# Minibinder design against a Caudoviricetes carrier domain

The target is a carrier domain-containing protein from unclassified Caudoviricetes.

Target sequence: MNIFGYEISIKHKSSSPNIVYNKDDTYSRVEKVLLQGGFGCVLKMDSLTRDVSFDEMCMDSLDKVEFLMHIESAFGIEILDDEFATCRTIGDVVDLVDWVLGDKHQ

Starting binder: SKREEILERNHAKALRLLPLLELETAEVARQRIAARKGEKAEPKYGVEISPARRAELERKVDGFIERLERYAEELANQ

Computed backbone of the complex, before any changes:
Amino acid sequence: MNIFGYEISIKHKSSSPNIVYNKDDTYSRVEKVLLQGGFGCVLKMDSLTRDVSFDEMCMDSLDKVEFLMHIESAFGIEILDDEFATCRTIGDVVDLVDWVLGDKHQ
Amino acid sequence: SKREEILERNHAKALRLLPLLELETAEVARQRIAARKGEKAEPKYGVEISPARRAELERKVDGFIERLERYAEELANQ
């Protein structure tokens, strides 16, 4: 068993910004989930931004649960109900996803 | 099977998220998920639901469960 192989793997390149950057940012990926799922009245809206609320998208509580499950699957994360309960807008979801992916695990 | 495992996981996730629902909706969802698994769930809350309201909630919840099951099939095929 080669100890150097582990050492080399441990010390490289996770810090390289070009390798770790996703071509789609978190907002774009969340927007895609919303549009693909067609929750509430989202497909009838002219545009989506971070400031758009669940109420403006006409999402009921079942729509929100379904949306959350798709977000968990898309990002490979688990979001607790009490974490999601504080979200009111698309931007809140984006910030929560980023927090779970990066800050929660520090 | 892979499909059954993913479906059970999706049902468990939905049950974990019931606190995000109104009490009437959560009670109906719990009962309808159990029924899809061939089980019965006794009423958990002292919530009185009119027949018309229950029918409406059952229709919405069944649609939600159907989409979850379709999603589980999509995931199983990846």

Every structure and outcome here comes from computation, with nothing measured experimentally.

## Variant 1

The starting binder, the first parent sequence, changes leucine 17 to lysine and valine 61 to leucine. Leu17, in helix 1, rests against target Val65, Leu68 and Asp81; Val61, in helix 3, grazes target Leu62.

The variant ranks far lower. Lys17 forms salt bridges with target Glu72 and Asp81, and Leu61 meets target Leu62, but binder Asn10, Arg16 and Leu20 lose contacts. Placing a charge among hydrophobic residues may cost more than the bridges return.

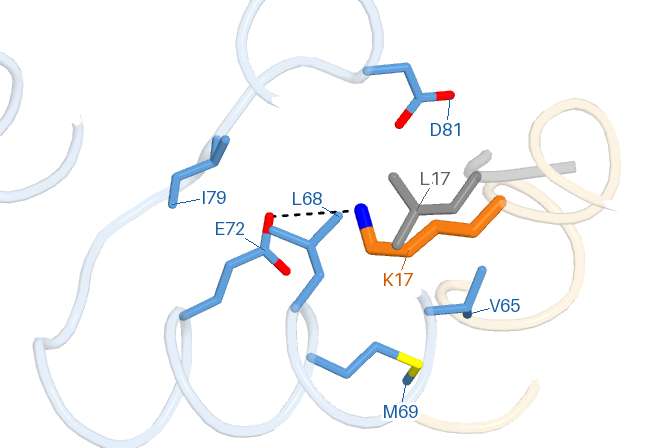
Leucine 17 to lysine (old side chain gray, new orange), with target residues including Val65, Glu72 and Asp81 in blue. Dashes in these pictures mark polar contacts in a single prediction; the text goes by what most predictions agree on, which may be fewer bonds.

## Variant 2

The substitutions are alanine 14 to glutamine and phenylalanine 64 to leucine. Ala14 brushes target Met69, while Phe64, in helix 3, covers target Leu62, Val65 and Glu66.

A much weaker binder is expected, and no reliable pose emerges. Leucine may underfill the ring's space, or glutamine may crowd the interface.

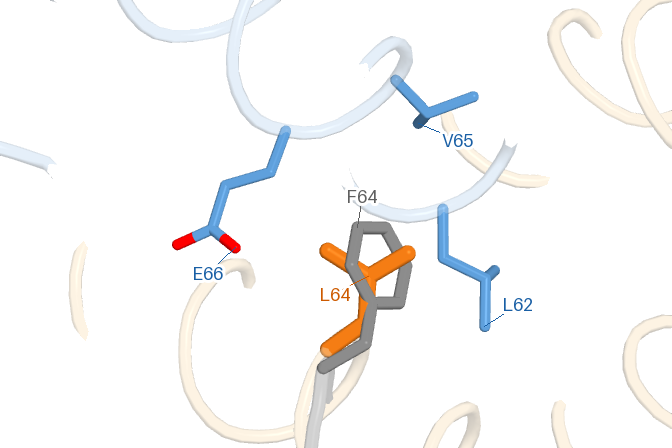
Phenylalanine 64 to leucine, beside target Leu62, Val65 and Glu66.

## Variant 3

This variant changes arginine 16 to tyrosine and phenylalanine 64 to asparagine. Arg16 forms salt bridges with target Glu72 and Glu78; Phe64 lies over the target's Leu62–Val65 patch.

It ranks far below the parent sequence and cannot be placed with confidence. Lost charge pairing and lost hydrophobic cover are both plausible causes.

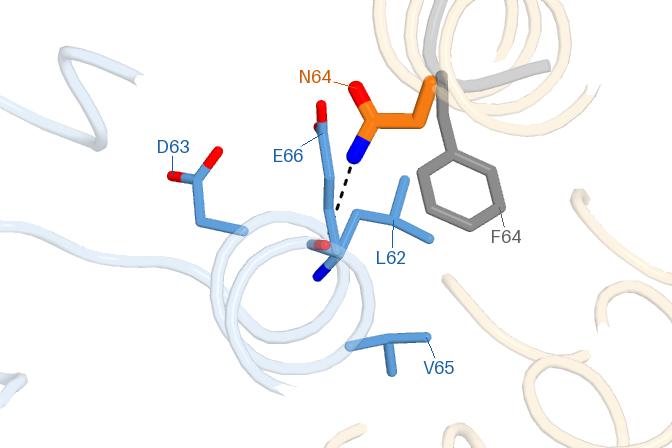
Phenylalanine 64 to asparagine, near target Leu62, Asp63, Val65 and Glu66.

## Variant 4

Helix 1 takes two substitutions, lysine 13 to tyrosine and proline 19 to arginine. Lys13 leans on target Met69, and Pro19 only just reaches target Asp81.

The modelled interface deteriorates sharply, leaving no dependable pose whose contacts could explain why.

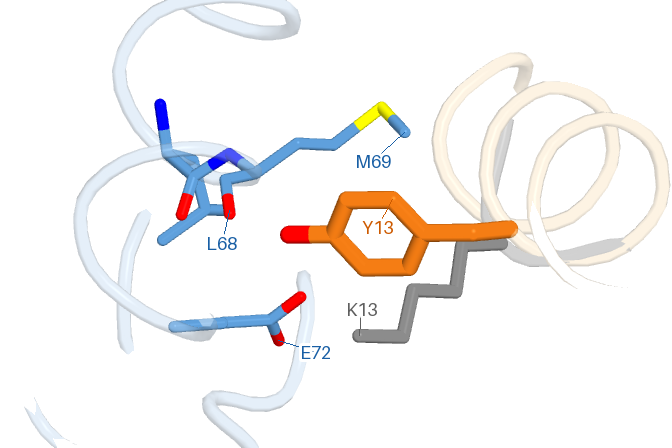
Lysine 13 to tyrosine, superimposed on the parent pose beside target Leu68, Met69 and Glu72.

## Variant 5

Lysine 13 to tyrosine now accompanies leucine 17 to methionine. Between them, the old residues touch target Val65, Leu68, Met69 and Asp81.

The ranking is essentially unchanged, so the parent sequence stays. Tyr13 packs against target Val65 and Met69 and hydrogen-bonds to their backbone, while Met17, also hydrophobic, keeps leucine's partners. Tyrosine's acceptability here casts suspicion on Arg19 in variant 4.

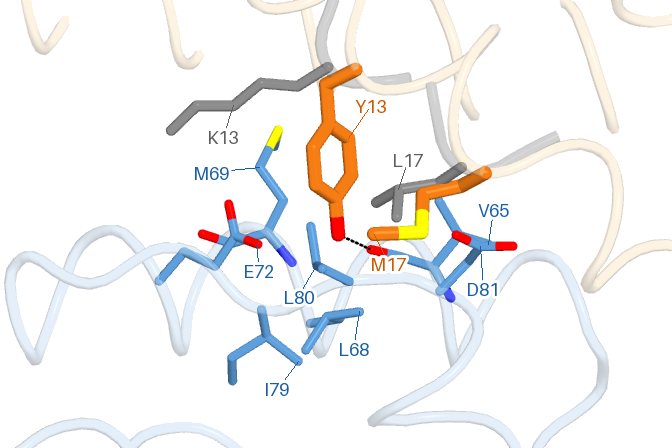
Leucine 17 to methionine and lysine 13 to tyrosine, facing target Val65, Leu68, Met69 and Asp81.

## Variant 6

The binder changes arginine 16 to methionine and leucine 17 to glutamate. Arg16 pairs with target Glu72 and Glu78, and Leu17 contacts target Val65, Leu68 and Asp81.

This variant ranks much lower. The pose shifts, Met16 hardly reaches the target, and Glu17 sits close to target Glu72 and Asp81. Repulsion between like charges probably compounds the loss of the salt bridges.

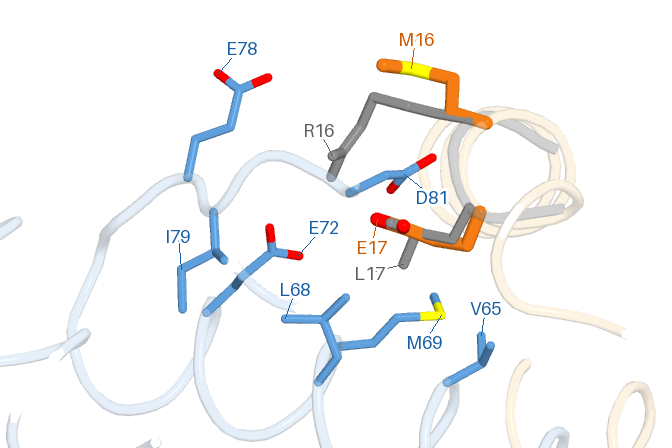
Leucine 17 to glutamate and arginine 16 to methionine, near target Val65, Glu72, Glu78 and Asp81.

## Variant 7

Late in helix 1 come leucine 20 to arginine and leucine 21 to glutamate. Leu20 touches target Val65, Asp81, Phe84 and Ala85; Leu21 touches target Ser61, Leu62 and Val65.

The variant is expected to be a far weaker binder, and its placement is uncertain. This largely nonpolar surface probably offers charged groups little compensation for shedding their water.

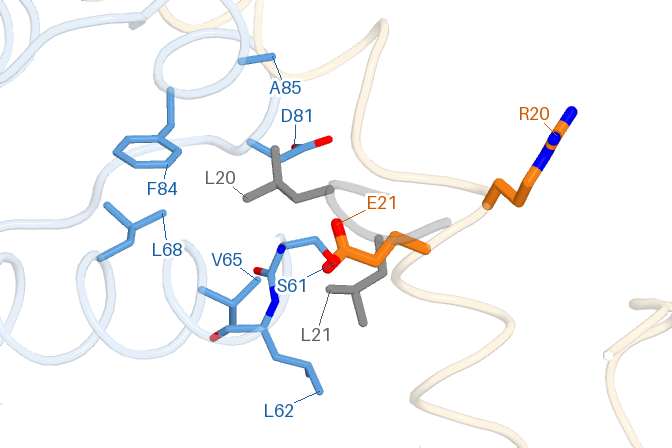
Leucine 20 to arginine and leucine 21 to glutamate, overlaid on the parent pose near target Leu62, Val65 and Phe84.

## Variant 8

Helix 3 receives leucine 68 to lysine and leucine 75 to arginine. Binder Leu68 sits against target Met69, and Leu75 skims target Ser73.

The ranking falls steeply, with no trustworthy pose. The charges may disrupt packing around target Met69 or between the binder's own helices.

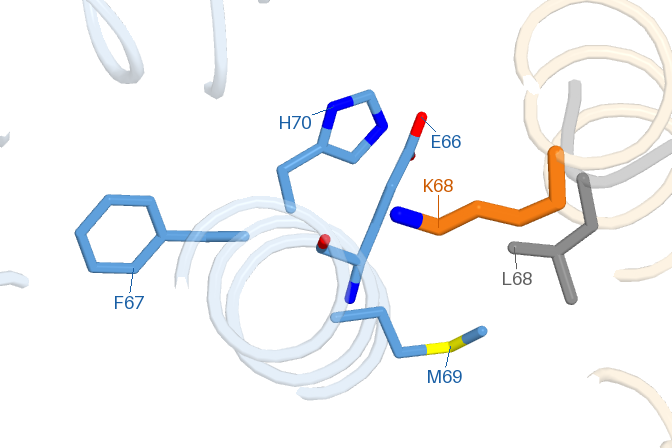
Leucine 68 to lysine, laid over the parent pose beside target Glu66, Met69 and His70.

## Variant 9

The substitutions are histidine 11 to arginine and alanine 14 to valine, both in helix 1. His11 has no consistent target partner, and Ala14 lightly touches target Met69.

The modelled interface improves, and this becomes the parent sequence. Val14 packs against target Met69, binder Lys60 gains contact with target Leu62, and Arg11 stays unengaged. Valine's extra bulk may help, though neither substitution is tested alone.

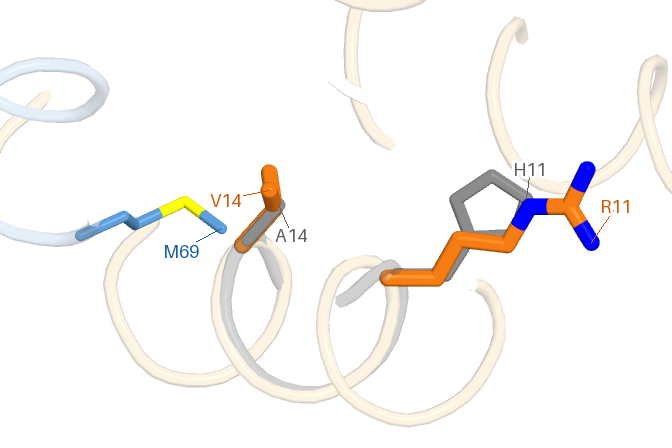
Alanine 14 to valine and histidine 11 to arginine, with target Met69.

## Variant 10

Two loop residues change: glutamate 22 to lysine and glutamine 78 to phenylalanine. Glu22 hydrogen-bonds to target Ser61, while Gln78 makes no lasting contact.

The variant ranks lower. Lys22 has a backbone hydrogen bond to target Ser61, and Phe78 finds no partner. Binder Thr25 and Lys60 lose target Leu62, and Phe64 trades target Val65 for Met69, suggesting poorer coverage of the hydrophobic patch.

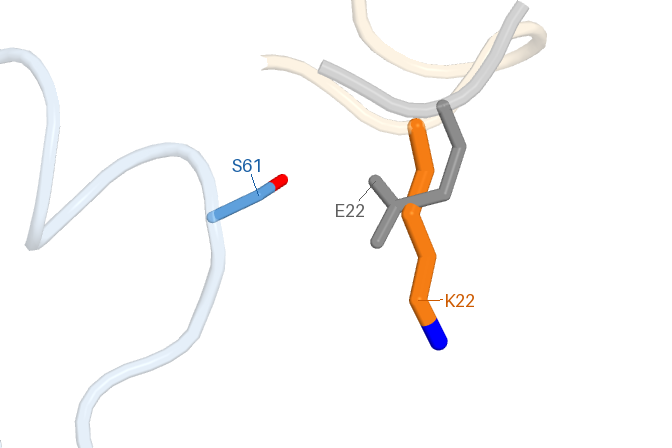
Glutamate 22 to lysine, beside target Ser61.

## Variant 11

This variant combines lysine 60 to glutamate with tyrosine 71 to histidine in helix 3. Lys60 pairs with target Asp60 and touches target Leu62; Tyr71 contacts target His70 and Ser73, hydrogen-bonding to the serine.

It ranks about level with the parent sequence, which is kept. Glu60 merely grazes target Leu62, and His71 retains only target His70. The lost polar bonds may contribute little.

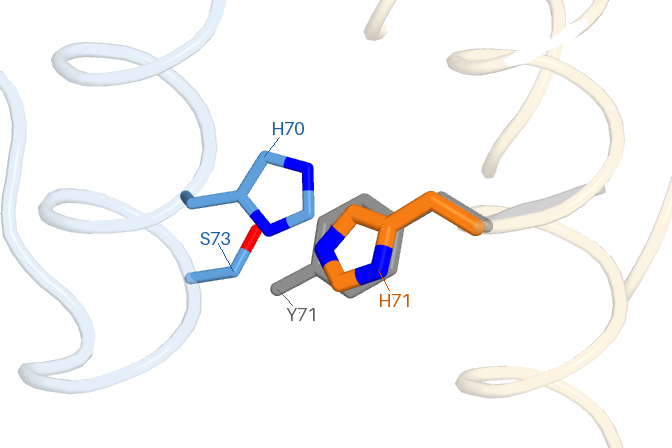
Tyrosine 71 to histidine near target His70 and Ser73, with the parent binder overlaid on the new pose.

## Variant 12

The binder changes leucine 21 to phenylalanine and glutamate 22 to aspartate. Leu21 lies against target Ser61, Leu62 and Val65, and Glu22 hydrogen-bonds to that serine.

A stronger binder is expected, and both substitutions enter the parent sequence. Phe21 spans target Ser61, Lys64, Val65, Phe84 and Ala85, while the shorter Asp22 scarcely reaches the serine. Binder Arg16 gains a salt bridge to target Asp81, although Lys13, Pro19 and Leu20 lose contacts. The broader ring, the accompanying rearrangement, or both could explain the gain.

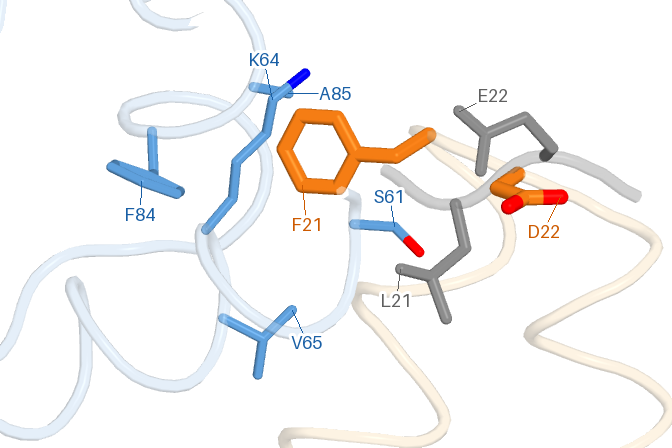
Leucine 21 to phenylalanine and glutamate 22 to aspartate near target Ser61, Val65 and Phe84, with the parent binder superimposed on the new pose.

## Variant 13

The substitutions are arginine 16 to leucine and arginine 67 to lysine. These arginines form salt bridges with target Asp81 and Glu66, respectively, and also pack against them.

The modelled interface deteriorates. Leu16 makes only glancing contact with target Asp81, and Lys67 keeps its bridge without the packing. These losses seem to outweigh new contacts between binder Asp22 and target Ser61.

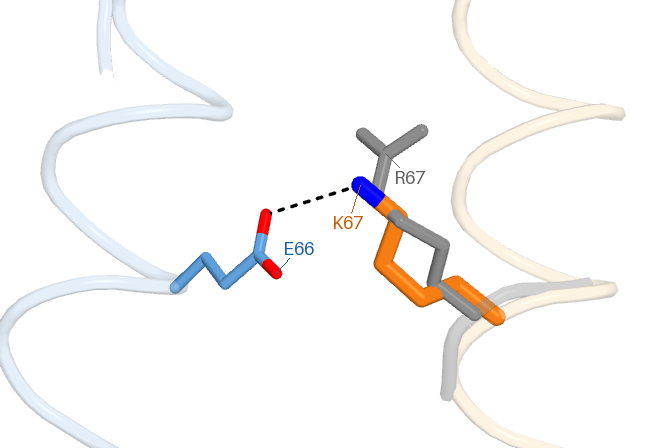
Arginine 67 to lysine, facing target Glu66.

## Variant 14

Valine 14 to alanine, a reversion, is paired with tyrosine 71 to leucine. Val14 now rests on target Val65; Tyr71 touches target His70 and hydrogen-bonds to target Ser73.

This variant ranks higher and becomes the parent sequence. Ala14 makes only light contact, and Leu71 keeps target His70. Binder Val61 and Phe64 gain packing on target Leu62 and Val65, respectively, while binder Leu20 loses target Asp81 and Ala85. The smaller side chains may together let helix 3 settle better, so the preferred size at 14 appears to depend on context.

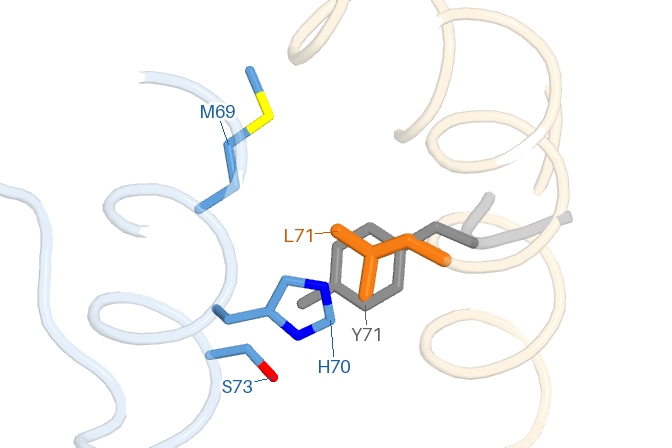
Tyrosine 71 to leucine, beside target Met69, His70 and Ser73.

## Variant 15

The binder changes asparagine 10 to leucine and leucine 71 to phenylalanine. Asn10, in helix 1, contacts target Met69, and Leu71 contacts target His70.

Predicted binding is much the same, and neither substitution is kept. Leu10 retains target Met69, while Phe71 spreads across target Met69, His70 and Ser73. Extra contact here apparently adds little.

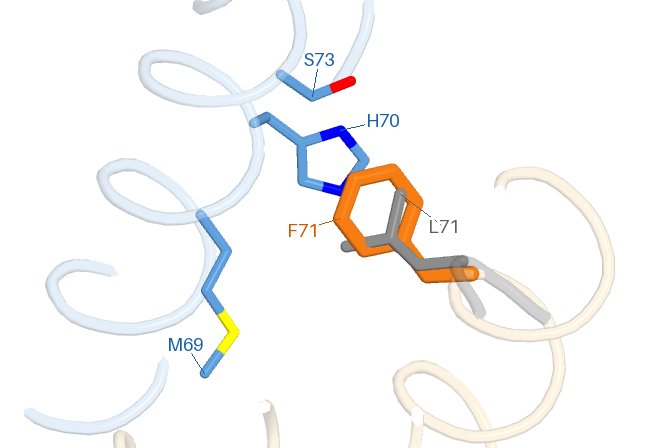
Leucine 71 to phenylalanine, with target Met69, His70 and Ser73.

## Variant 16

Arginine 11 to histidine and phenylalanine 21 to leucine restore two starting residues. Arg11 has no regular partner, whereas Phe21 covers target Ser61, Lys64, Val65, Phe84 and Ala85.

The ranking holds roughly steady, and the parent sequence stands. His11 is also unengaged, and Leu21 keeps target Ser61, Lys64 and Ala85. Binder Leu17 picks up target Phe84, and binder Lys13 gains target Leu68 and Glu72, perhaps compensating for the missing ring.

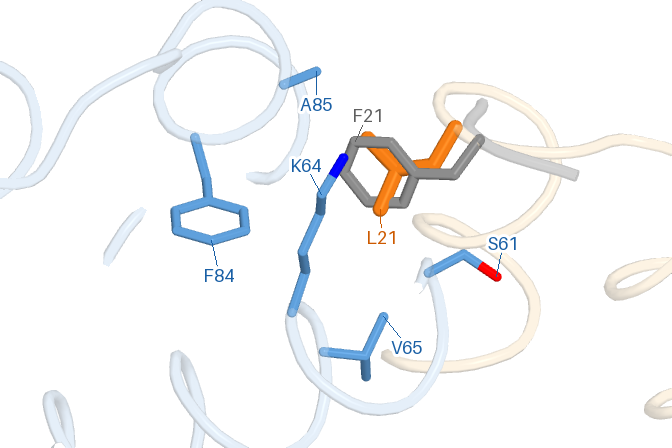
Phenylalanine 21 to leucine, near target Ser61, Lys64, Val65, Phe84 and Ala85.

## Best design and target preferences

Variant 14 is the best design, ranking far higher than the start with a confidently predicted interface. It carries histidine 11 to arginine, leucine 21 to phenylalanine, glutamate 22 to aspartate and tyrosine 71 to leucine.

Final binder: SKREEILERNRAKALRLLPLFDLETAEVARQRIAARKGEKAEPKYGVEISPARRAELERKVDGFIERLERLAEELANQ

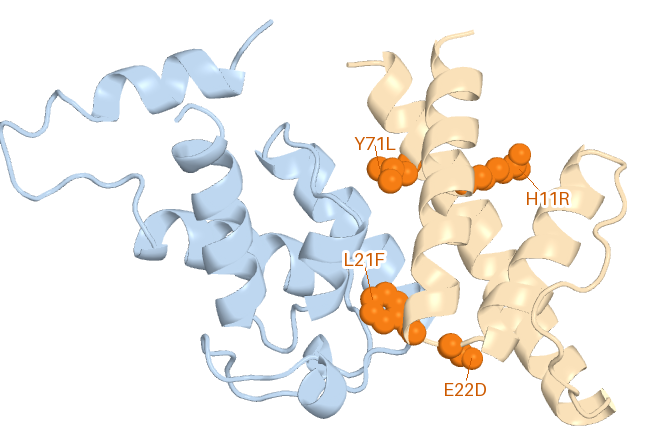
The final complex, with the target pale blue, the binder pale orange and side chains that differ from the start as orange spheres.

The predictions favor hydrophobic cover over target Leu62, Val65, Met69 and Phe84. The binder supplies it with leucine or methionine at 17 and phenylalanine or leucine at 21, alongside Leu18, Val61, Phe64 and Leu68. Around this core they favor positive side chains, with binder Lys13 and Arg16 near target Asp81 and binder Arg67 at target Glu66. Binder positions 10, 11, 60 and 71 look more permissive, and alanine or valine fits at 14.

Because substitutions come in pairs, lessons about single positions remain inferences. The predictions nevertheless argue against charges at binder positions 17, 20, 21 and 68, against a smaller side chain in place of Phe64, and against giving up Arg16.